Designing a minibinder for a Rathayibacter VbhA domain

How does a small protein cover a surface that is part oily and part charged? This site, on an antitoxin VbhA domain-containing protein from Rathayibacter, sets valine, isoleucine and alanine beside arginine and lysine, mostly along helices. Burying nonpolar groups is generally favorable, while taking charged groups out of water has a cost that their new neighbors must repay.

Target sequence: MSFNSRRWQVRTIVARVQATAAVGTAGLDTAARADRKLEILRIADGVDAGRVSNDEAVAAFERLAEELRPHSEGSLGSAGC

Starting binder, 75 residues: SPRASRRERIIDRTVAKVMKENPGVVFDPDFLRENARDFFEAMLEEEEEEASEEELERIAARFIRLVNEAVKAAA

Predicted structure:
């Protein structure tokens, strides 16, 4: 705690919340959702331990959220679903 | 401190409100509570040892907006 108490910037917590919302929105089955939740926890443990910087954590959380989007690119045509 | 219990009560209510406003999203309540607690701690950062109830409610409102926006972005 004392060695990592100032590691969490607000923007990093924001990115973590965004990843959490993505996991909850993605329609994953229970096992897949647990797997993604464990990945969020792994990143957070790295921040707490000082092994992962805030910039690295934000990138990791954003990548996780992006991977869970239905179709993150020109697939905005969800209306064709 | 005696004000820590007030913070926890507001955090619990905040989590409940997030879940009520986003019924189609699968949230683990304990995981969401940990996110909320971390957010409150970061916003308070020892700068205000005696955060008023009004300030805690403002932080709660910001967290709820943050989650609602994140849900929209994820959809």
């Amino acid at each position: 705690m004392s060695f990592n108490s100032r590691r969490w910037q607000v923007r990093t917590i924001v990115a973590r919340v965004q990843a959490t919302a993505a996991v909850g929105t993605a329609g994953l089955d229970t096992a897949a959702r647990a797997d993604r939740k464990l990945e969020i926890l792994r990143i957070a443990d790295g921040v707490d331990a000082g092994r992962v910087s805030n910039d690295e954590a934000v990138a990791a959380f954003e990548r996780l959220a992006e991977e869970l989007r239905p179709h993150s690119e020109g697939s905005l045509g969800s209306a064709g679903c | 401190s005696p004000r820590a219990s007030r913070r926890e009560r507001i955090i619990d209510r905040t989590v409940a409100k997030v879940m009520k406003e986003n019924p189609g999203v699968v949230f683990d309540p304990d995981f969401l509570r940990e996110n909320a607690r971390d957010f409150f701690e970061a916003m308070l950062e020892e700068e205000e040892e005696e955060a008023s109830e009004e300030e805690l409610e403002r932080i709660a409102a910001r967290f709820i907006r943050l989650v609602n926006e994140a849900v929209k972005a994820a959809a």

Every structure and effect described here is computed, and none is measured. Each mutant is made from the baseline, the best design so far, and compared with it. All mutations are in the binder.

1. D38N removes the charge from Asp38, which sits in the binder's second helix and forms a salt bridge with target Arg16. Should D38N be considered a predicted gain-of-binding mutant? Prediction: No, it loses binding. Asn38 rests against target Phe3, and binder Phe27 and Asn35 lose their packing on target Thr20 and Val17. In these surroundings, the new contacts apparently do not repay the loss of the bridge and that packing.

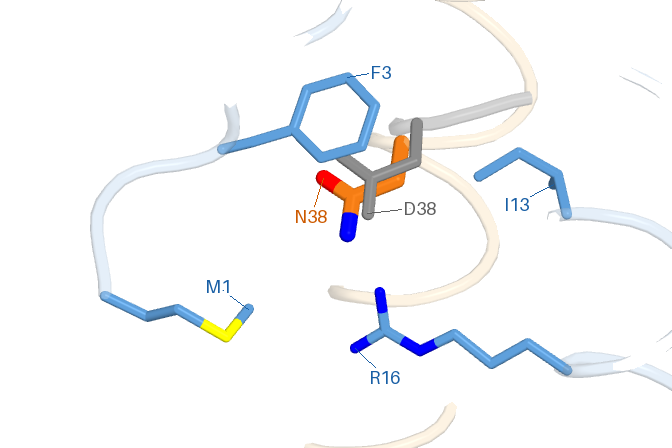
D38N near target Phe3, Ile13 and Arg16, with the old side chain in gray, the new one in orange and target residues in blue. Only one of the repeated predictions is pictured each time, with dashes for its possible hydrogen bonds; the description keeps to bonds found in a majority of the models.

2. F31Y adds a hydroxyl to Phe31, a second-helix residue lying against target Thr20, Lys37, Ile40 and Leu41. Is F31Y bad news for modelled binding? Prediction: Yes, binding suffers. Tyr31 keeps the same neighbors, while binder Ala73 loses its backbone hydrogen bond to target Arg69. The hydroxyl may lack a good partner, but the contacts offer no clear explanation.

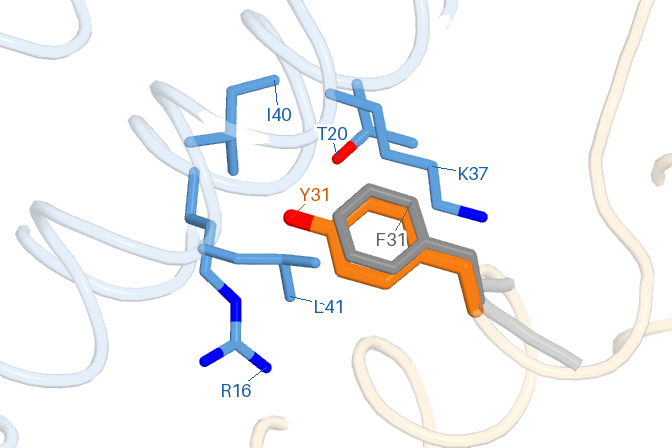
F31Y with target Thr20, Lys37, Ile40 and Leu41.

3. V67L lengthens Val67, in the binder's third helix, which only grazes target Val17. Is the binder with V67L expected to be weaker or stronger? Prediction: Much weaker. The mutant has no reliable placement on the target, so its contacts cannot be read. Perhaps leucine crowds the interface or the binder's own helices.

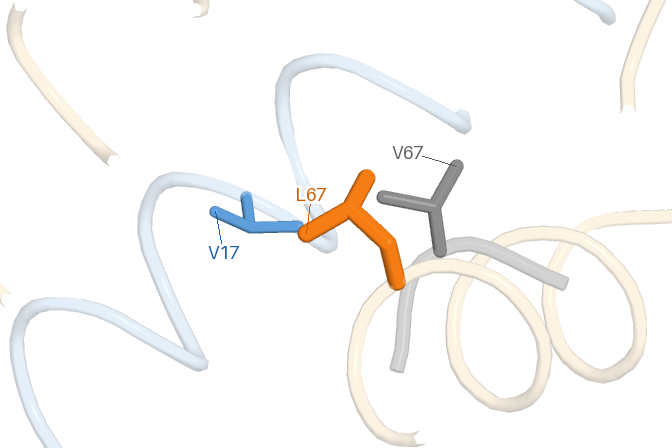
V67L beside target Val17.

4. F31N replaces the ring that covers target Thr20, Lys37, Ile40 and Leu41 with a small amide. Does F31N weaken computed binding? Prediction: Yes, greatly. Asn31 has no lasting contact with the target, and hydrogen bonds from binder Asn35 to target Thr20 and from binder Ala73 to target Arg69 disappear. Asparagine probably offers too little here, having neither a broad nonpolar face nor a charge to attract the lysine.

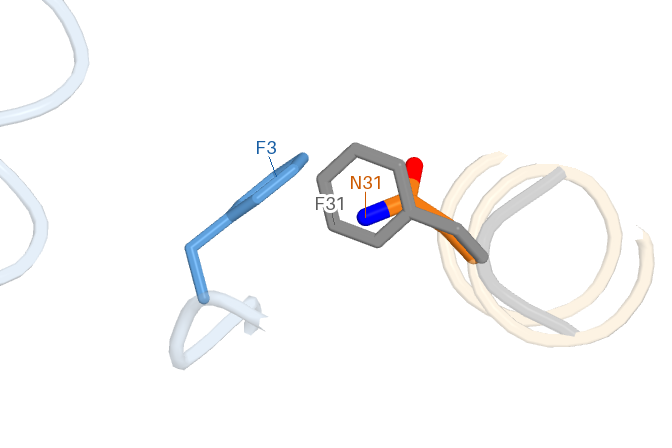
F31N and target Phe3, with the old binder laid onto the new pose.

5. A74Y puts a large ring at the end of the third helix, where Ala74 nestles against target Ala22 and Thr25. Is the A74Y mutant likely to gain or lose affinity? Prediction: It is likely to lose a great deal. No convincing bound arrangement emerges. A methyl group lets the two backbones approach closely, and tyrosine plausibly cannot fit in the same space.

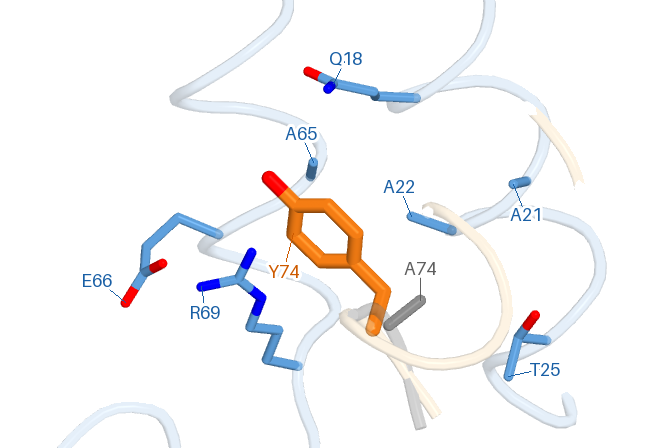
A74Y laid onto the earlier design's pose, near target Gln18, Ala21, Ala22, Thr25 and Arg69.

6. N35F changes second-helix Asn35, which hydrogen-bonds to target Arg16 and Thr20 and touches target Val17. Does N35F count as a predicted gain of binding? Prediction: No, it is a large loss. The model cannot place the binder with any confidence. Phenylalanine cannot make the amide's hydrogen bonds, and its bulk may also obstruct the target helix.

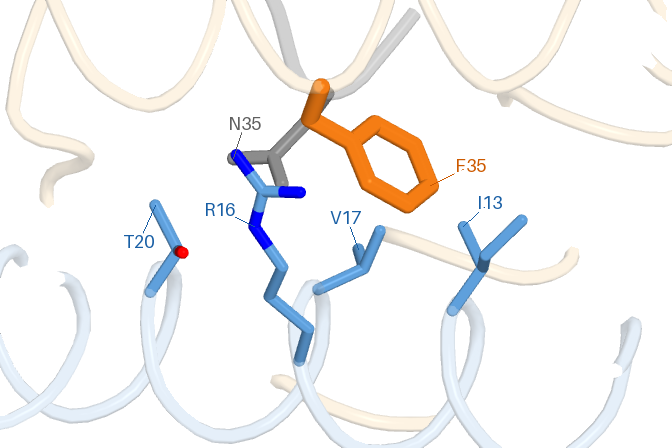
N35F laid onto the earlier design's pose, with target Ile13, Arg16, Val17 and Thr20.

7. V25M gives a longer, flexible side chain to Val25, a binder loop residue resting on target Gly24. Is V25M bad news for predicted binding? Prediction: Yes, binding falls. Met25 keeps that contact and also reaches target Thr25, while binder Glu41 and Glu45 pick up target Phe3 and Ser5. The added contacts do not explain the decline, a reminder that touching more of the target need not help.

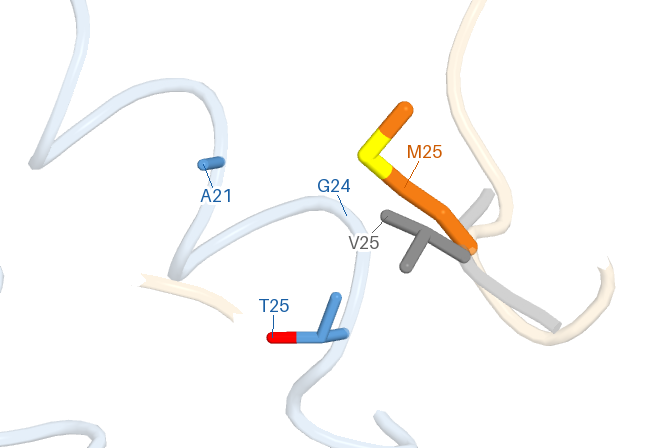
V25M with target Ala21, Gly24 and Thr25.

8. V26G/L66I alters two regions. Binder loop residue Val26 makes a backbone-to-backbone hydrogen bond with target Gly24 and leans on target Arg33, while third-helix Leu66 covers target Val14 and Val17. Is the binder modelled as weaker or stronger with V26G/L66I? Prediction: Far weaker. Gly26 only brushes its former partners, whereas Ile66 retains both valines. Binder Asn35 also slips off target Val17, and binder Ala74 off target Ala22. Glycine may loosen the loop, though this mutant alone cannot apportion the blame.

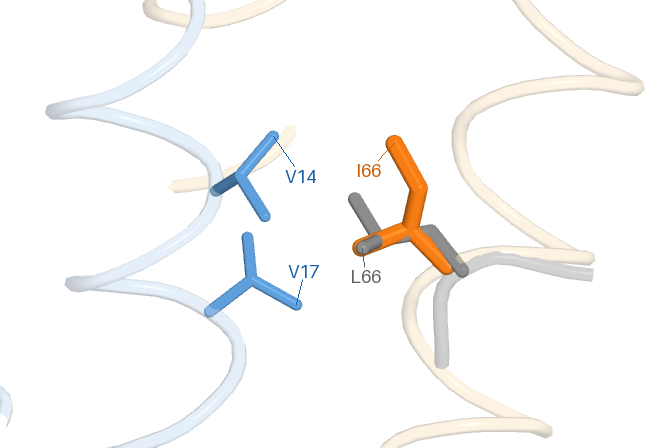
L66I with target Val14 and Val17.

9. D38E/L66H lengthens the acid that pairs with target Arg16 and puts a polar ring in place of the leucine on target Val14 and Val17. Is D38E/L66H expected to weaken binding? Prediction: Yes, severely. The binder shifts on the target, Glu38 skims target Ile13 and Arg16 without a salt bridge, and His66 keeps only target Val14. Altered charge geometry and poorer nonpolar packing could each contribute.

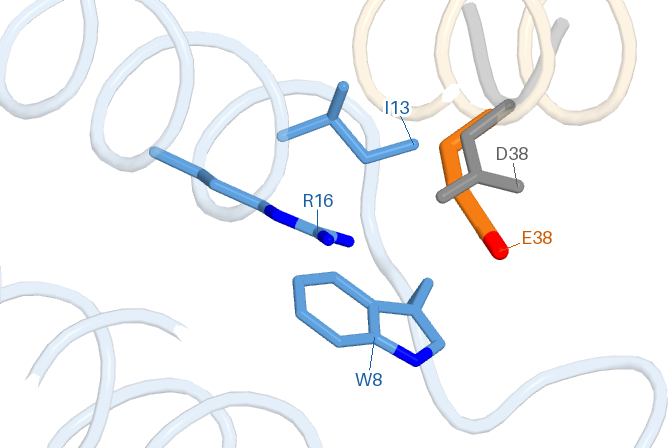
D38E with target Trp8, Ile13 and Arg16.

10. F63V shrinks third-helix Phe63, which makes only glancing contact with target Val17. Is affinity likely to rise or fall with F63V? Prediction: It is likely to fall sharply. Val63 has no persistent target contact, binder Leu66 loses target Val17, and binder Asn35 loses its hydrogen bond to target Thr20. The ring may matter mainly as support for the helices that present those residues.

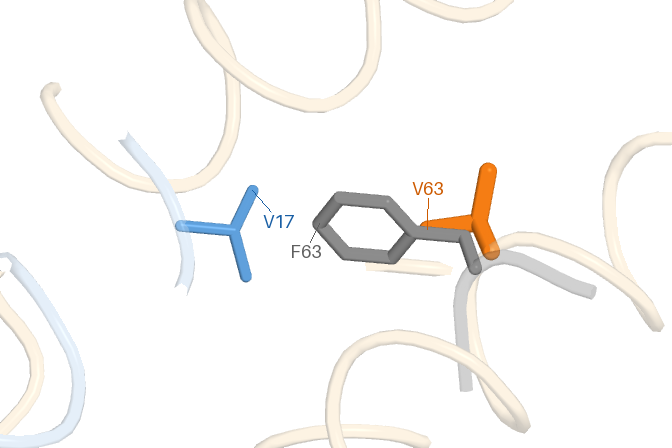
F63V beside target Val17.

11. L66I, now alone, moves the branch point of the side chain that covers target Val14 and Val17. Should L66I be classed as a predicted gain-of-binding mutant? Prediction: Yes, it gains binding, and it becomes the baseline. Ile66 holds both valines, and binder Phe63 settles onto target Val17. Isoleucine's shape may suit this nonpolar patch better, although the Phe63 contact also appears in poorer mutants and cannot be the whole reason. The result points to V26G as the harmful mutation in mutant 8.

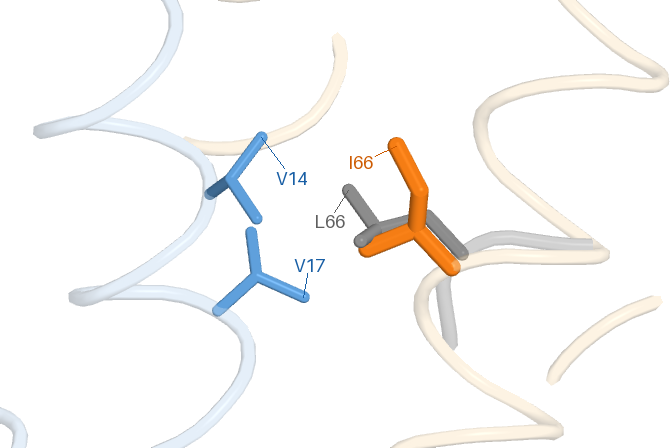
L66I on its own, with target Val14 and Val17.

12. D38Y puts an aromatic ring in place of Asp38, which in this baseline touches target Ile13 as well as pairing with target Arg16. Does D38Y spell trouble for computed binding? Prediction: Yes, binding suffers. Tyr38 spreads over target Phe3, Trp8 and Ile13, but the salt bridge goes and binder Asn35 leaves target Val17. The ring may be too bulky to let the second helix seat well.

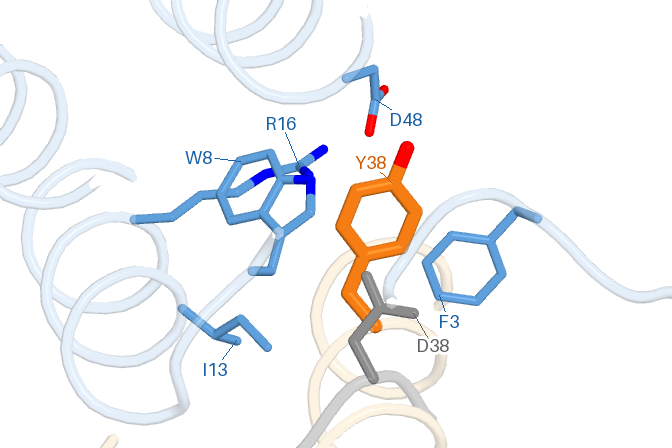
D38Y with target Phe3, Trp8, Ile13, Arg16 and Asp48.

13. F31E/F39L removes two rings from the second helix. Phe31 covers target Thr20, Lys37, Ile40 and Leu41, and Phe39 now lies against target Ile13 and Val14. Is the binder with F31E/F39L predicted to be weaker or stronger? Prediction: Stronger, and both mutations join L66I in the baseline. Glu31 touches target Thr20 and forms a salt bridge with target Lys37, which binder Asp28 releases. Leu39 keeps target Ile13. An ion pair may stand in for the ring's packing in a way that Asn31 could not, or leucine may fit better. Neither mutation is tested alone.

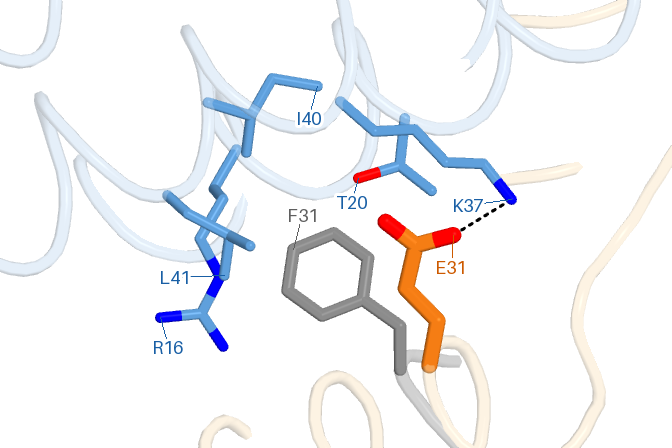
F31E with target Thr20, Lys37, Ile40 and Leu41.

14. V25M/A70L enlarges both loop residue Val25, on target Gly24, and third-helix Ala70, on target Gln18. Does V25M/A70L weaken modelled binding? Prediction: Yes, drastically. No dependable complex is found. V25M causes a milder loss in the starting design, so crowding by Leu70 is a reasonable suspicion, but the two effects are not separated here.

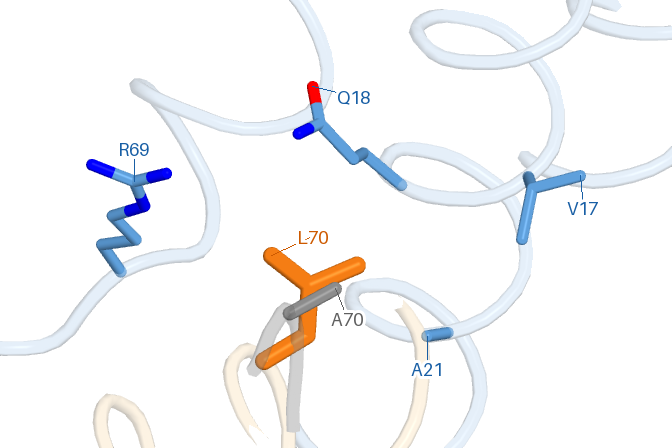
A70L with target Val17, Gln18, Ala21 and Arg69.

15. A73E adds a negative charge near the binder's C-terminus, where Ala73 is now only in light contact with target Arg69. Is the A73E mutant likely to gain or lose affinity? Prediction: Likely neither, and the baseline stands. Glu73 stays at the fringe of the arginine without forming a salt bridge, and contacts elsewhere rearrange to little net effect. Opposite charges may gain little from proximity when both can remain in water.

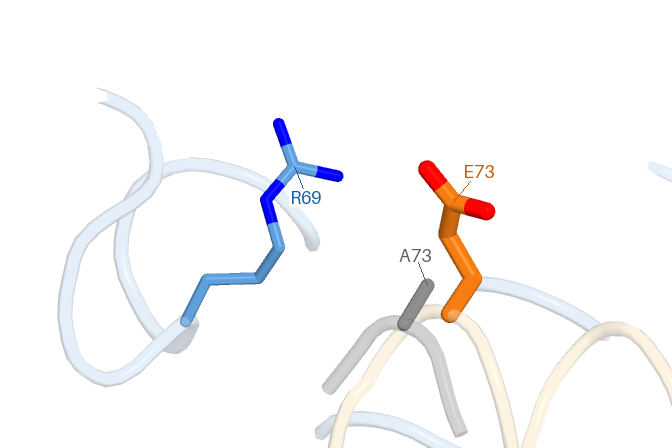
A73E beside target Arg69.

16. V26Q/D38W changes Val26, which meets the backbone of target Gly24 and lies on target Arg33, along with Asp38, which contacts target Ile13 and Arg16. Should V26Q/D38W be considered a predicted gain of binding? Prediction: No, it loses heavily. Gln26 preserves the backbone bond and hydrogen-bonds to target Arg33. Trp38 lies against target Phe3, Trp8 and Arg16, but the salt bridge is gone, as is the hydrogen bond from binder Asn35 to that arginine. Excess bulk at 38 would agree with the D38Y result, though Gln26 may share the responsibility.

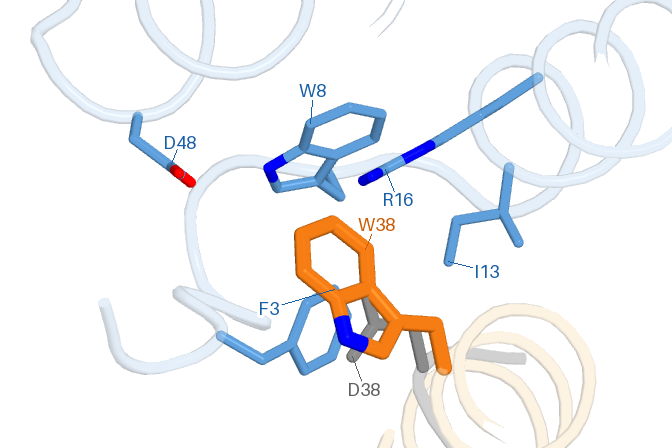
D38W with target Phe3, Trp8, Ile13, Arg16 and Asp48.

17. D38N returns, this time in a baseline carrying F31E/F39L/L66I. Asp38 still touches target Ile13 and pairs with target Arg16. Is D38N bad news for predicted binding here? Prediction: No, it is good news: binding rises, and D38N joins the baseline. Asn38 tucks against target Trp8 and Ile13. Binder Phe27 regains target Thr20 and binder Asp28 regains its bridge to target Lys37, although binder Glu34 comes close to the like-charged target Asp48. With Glu31 now on the same helix, one less negative charge may be welcome. The cause is uncertain, but the contrast with mutant 1 shows that a mutation's effect depends on the surrounding sequence.

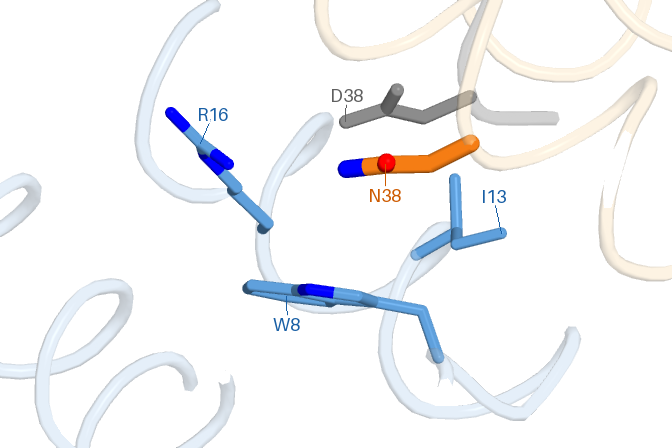
D38N with target Trp8, Ile13 and Arg16.

18. E45D shortens Glu45, a binder loop residue with no regular partner on the target. Is the binder expected to be weaker or stronger with E45D? Prediction: Neither, so the mutation is not kept. Asp45 also stays clear of the target, while neighboring binder Leu44 gains a backbone hydrogen bond to target Arg7. Keeping the same charge at a peripheral position probably changes little.

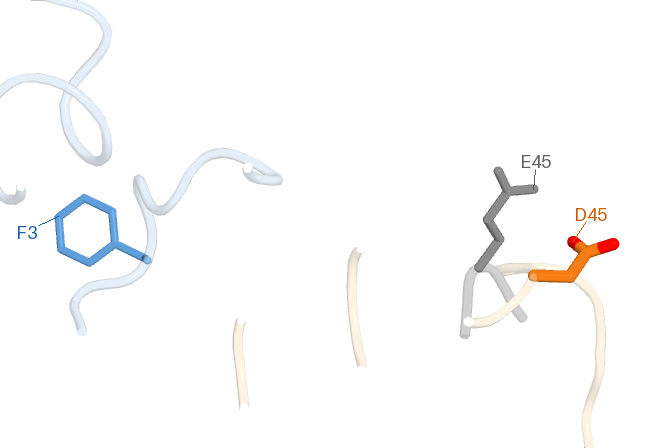
E45D with target Phe3.

19. R62H replaces third-helix Arg62, which just reaches target Val10. Does R62H weaken computed binding? Prediction: No, binding looks about the same, and the baseline is unchanged. His62 makes no sustained contact with the target, which suggests that the arginine's light touch contributes little.

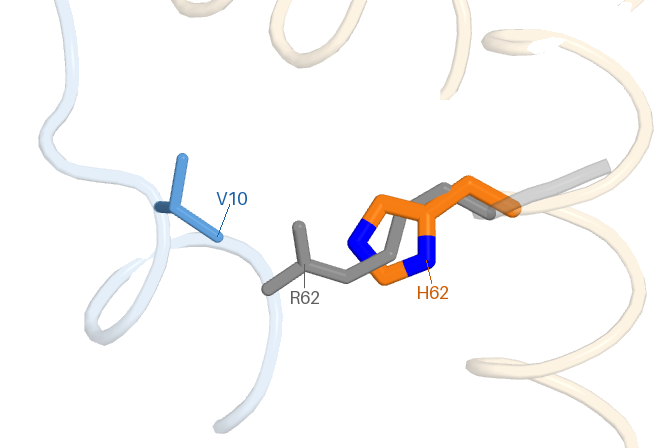
R62H with target Val10.

The best design is mutant 17, which carries F31E/D38N/F39L/L66I. It is predicted to bind far better than the starting design, and its interface is modelled with confidence.

Final sequence: SPRASRRERIIDRTVAKVMKENPGVVFDPDELRENARNLFEAMLEEEEEEASEEELERIAARFIRIVNEAVKAAA

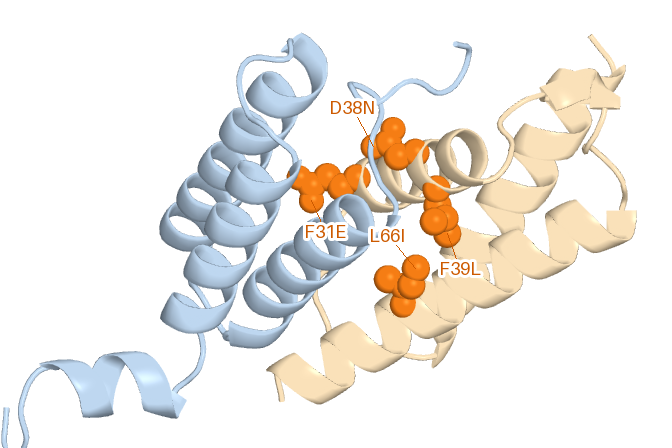
The whole final complex, with the target in pale blue, the binder in pale orange and the side chains that differ from the start as orange spheres.

What does this target want from a binder? The predictions favor closely fitted nonpolar side chains along the target helix bearing Val10, Ile13, Val14 and Val17, supplied by binder Leu39, Ile66 and Val67, with Phe63 as likely support. They favor alanine at binder positions 70 and 74, facing target Val17, Gln18, Ala22 and Thr25. In the binder's loop, they favor keeping Val25 and Val26 at target Gly24, with the backbone hydrogen bond intact, while Phe27 covers target Thr20 and Ala21.

The target's positive charges are best met, in these models, by well-placed polar partners. Binder Asp28 and Glu31 pair with target Lys37, while binder Glu34 pairs with target Arg16 and binder Asn35 hydrogen-bonds to it. Position 38 favors a compact side chain: aspartate in the starting design, and asparagine once F31E/F39L/L66I is present. The mutations tried at 45, 62 and 73 make little difference.

The predictions argue against aromatic rings at binder positions 35, 38 and 74, tyrosine or asparagine at 31, longer side chains at 25 and 67, and shrinking Phe63. Glycine at 26 also looks harmful, while histidine at 66 and leucine at 70 are suspect only from paired mutations. Overall, the models favor a close fit and well-matched polar groups over added bulk.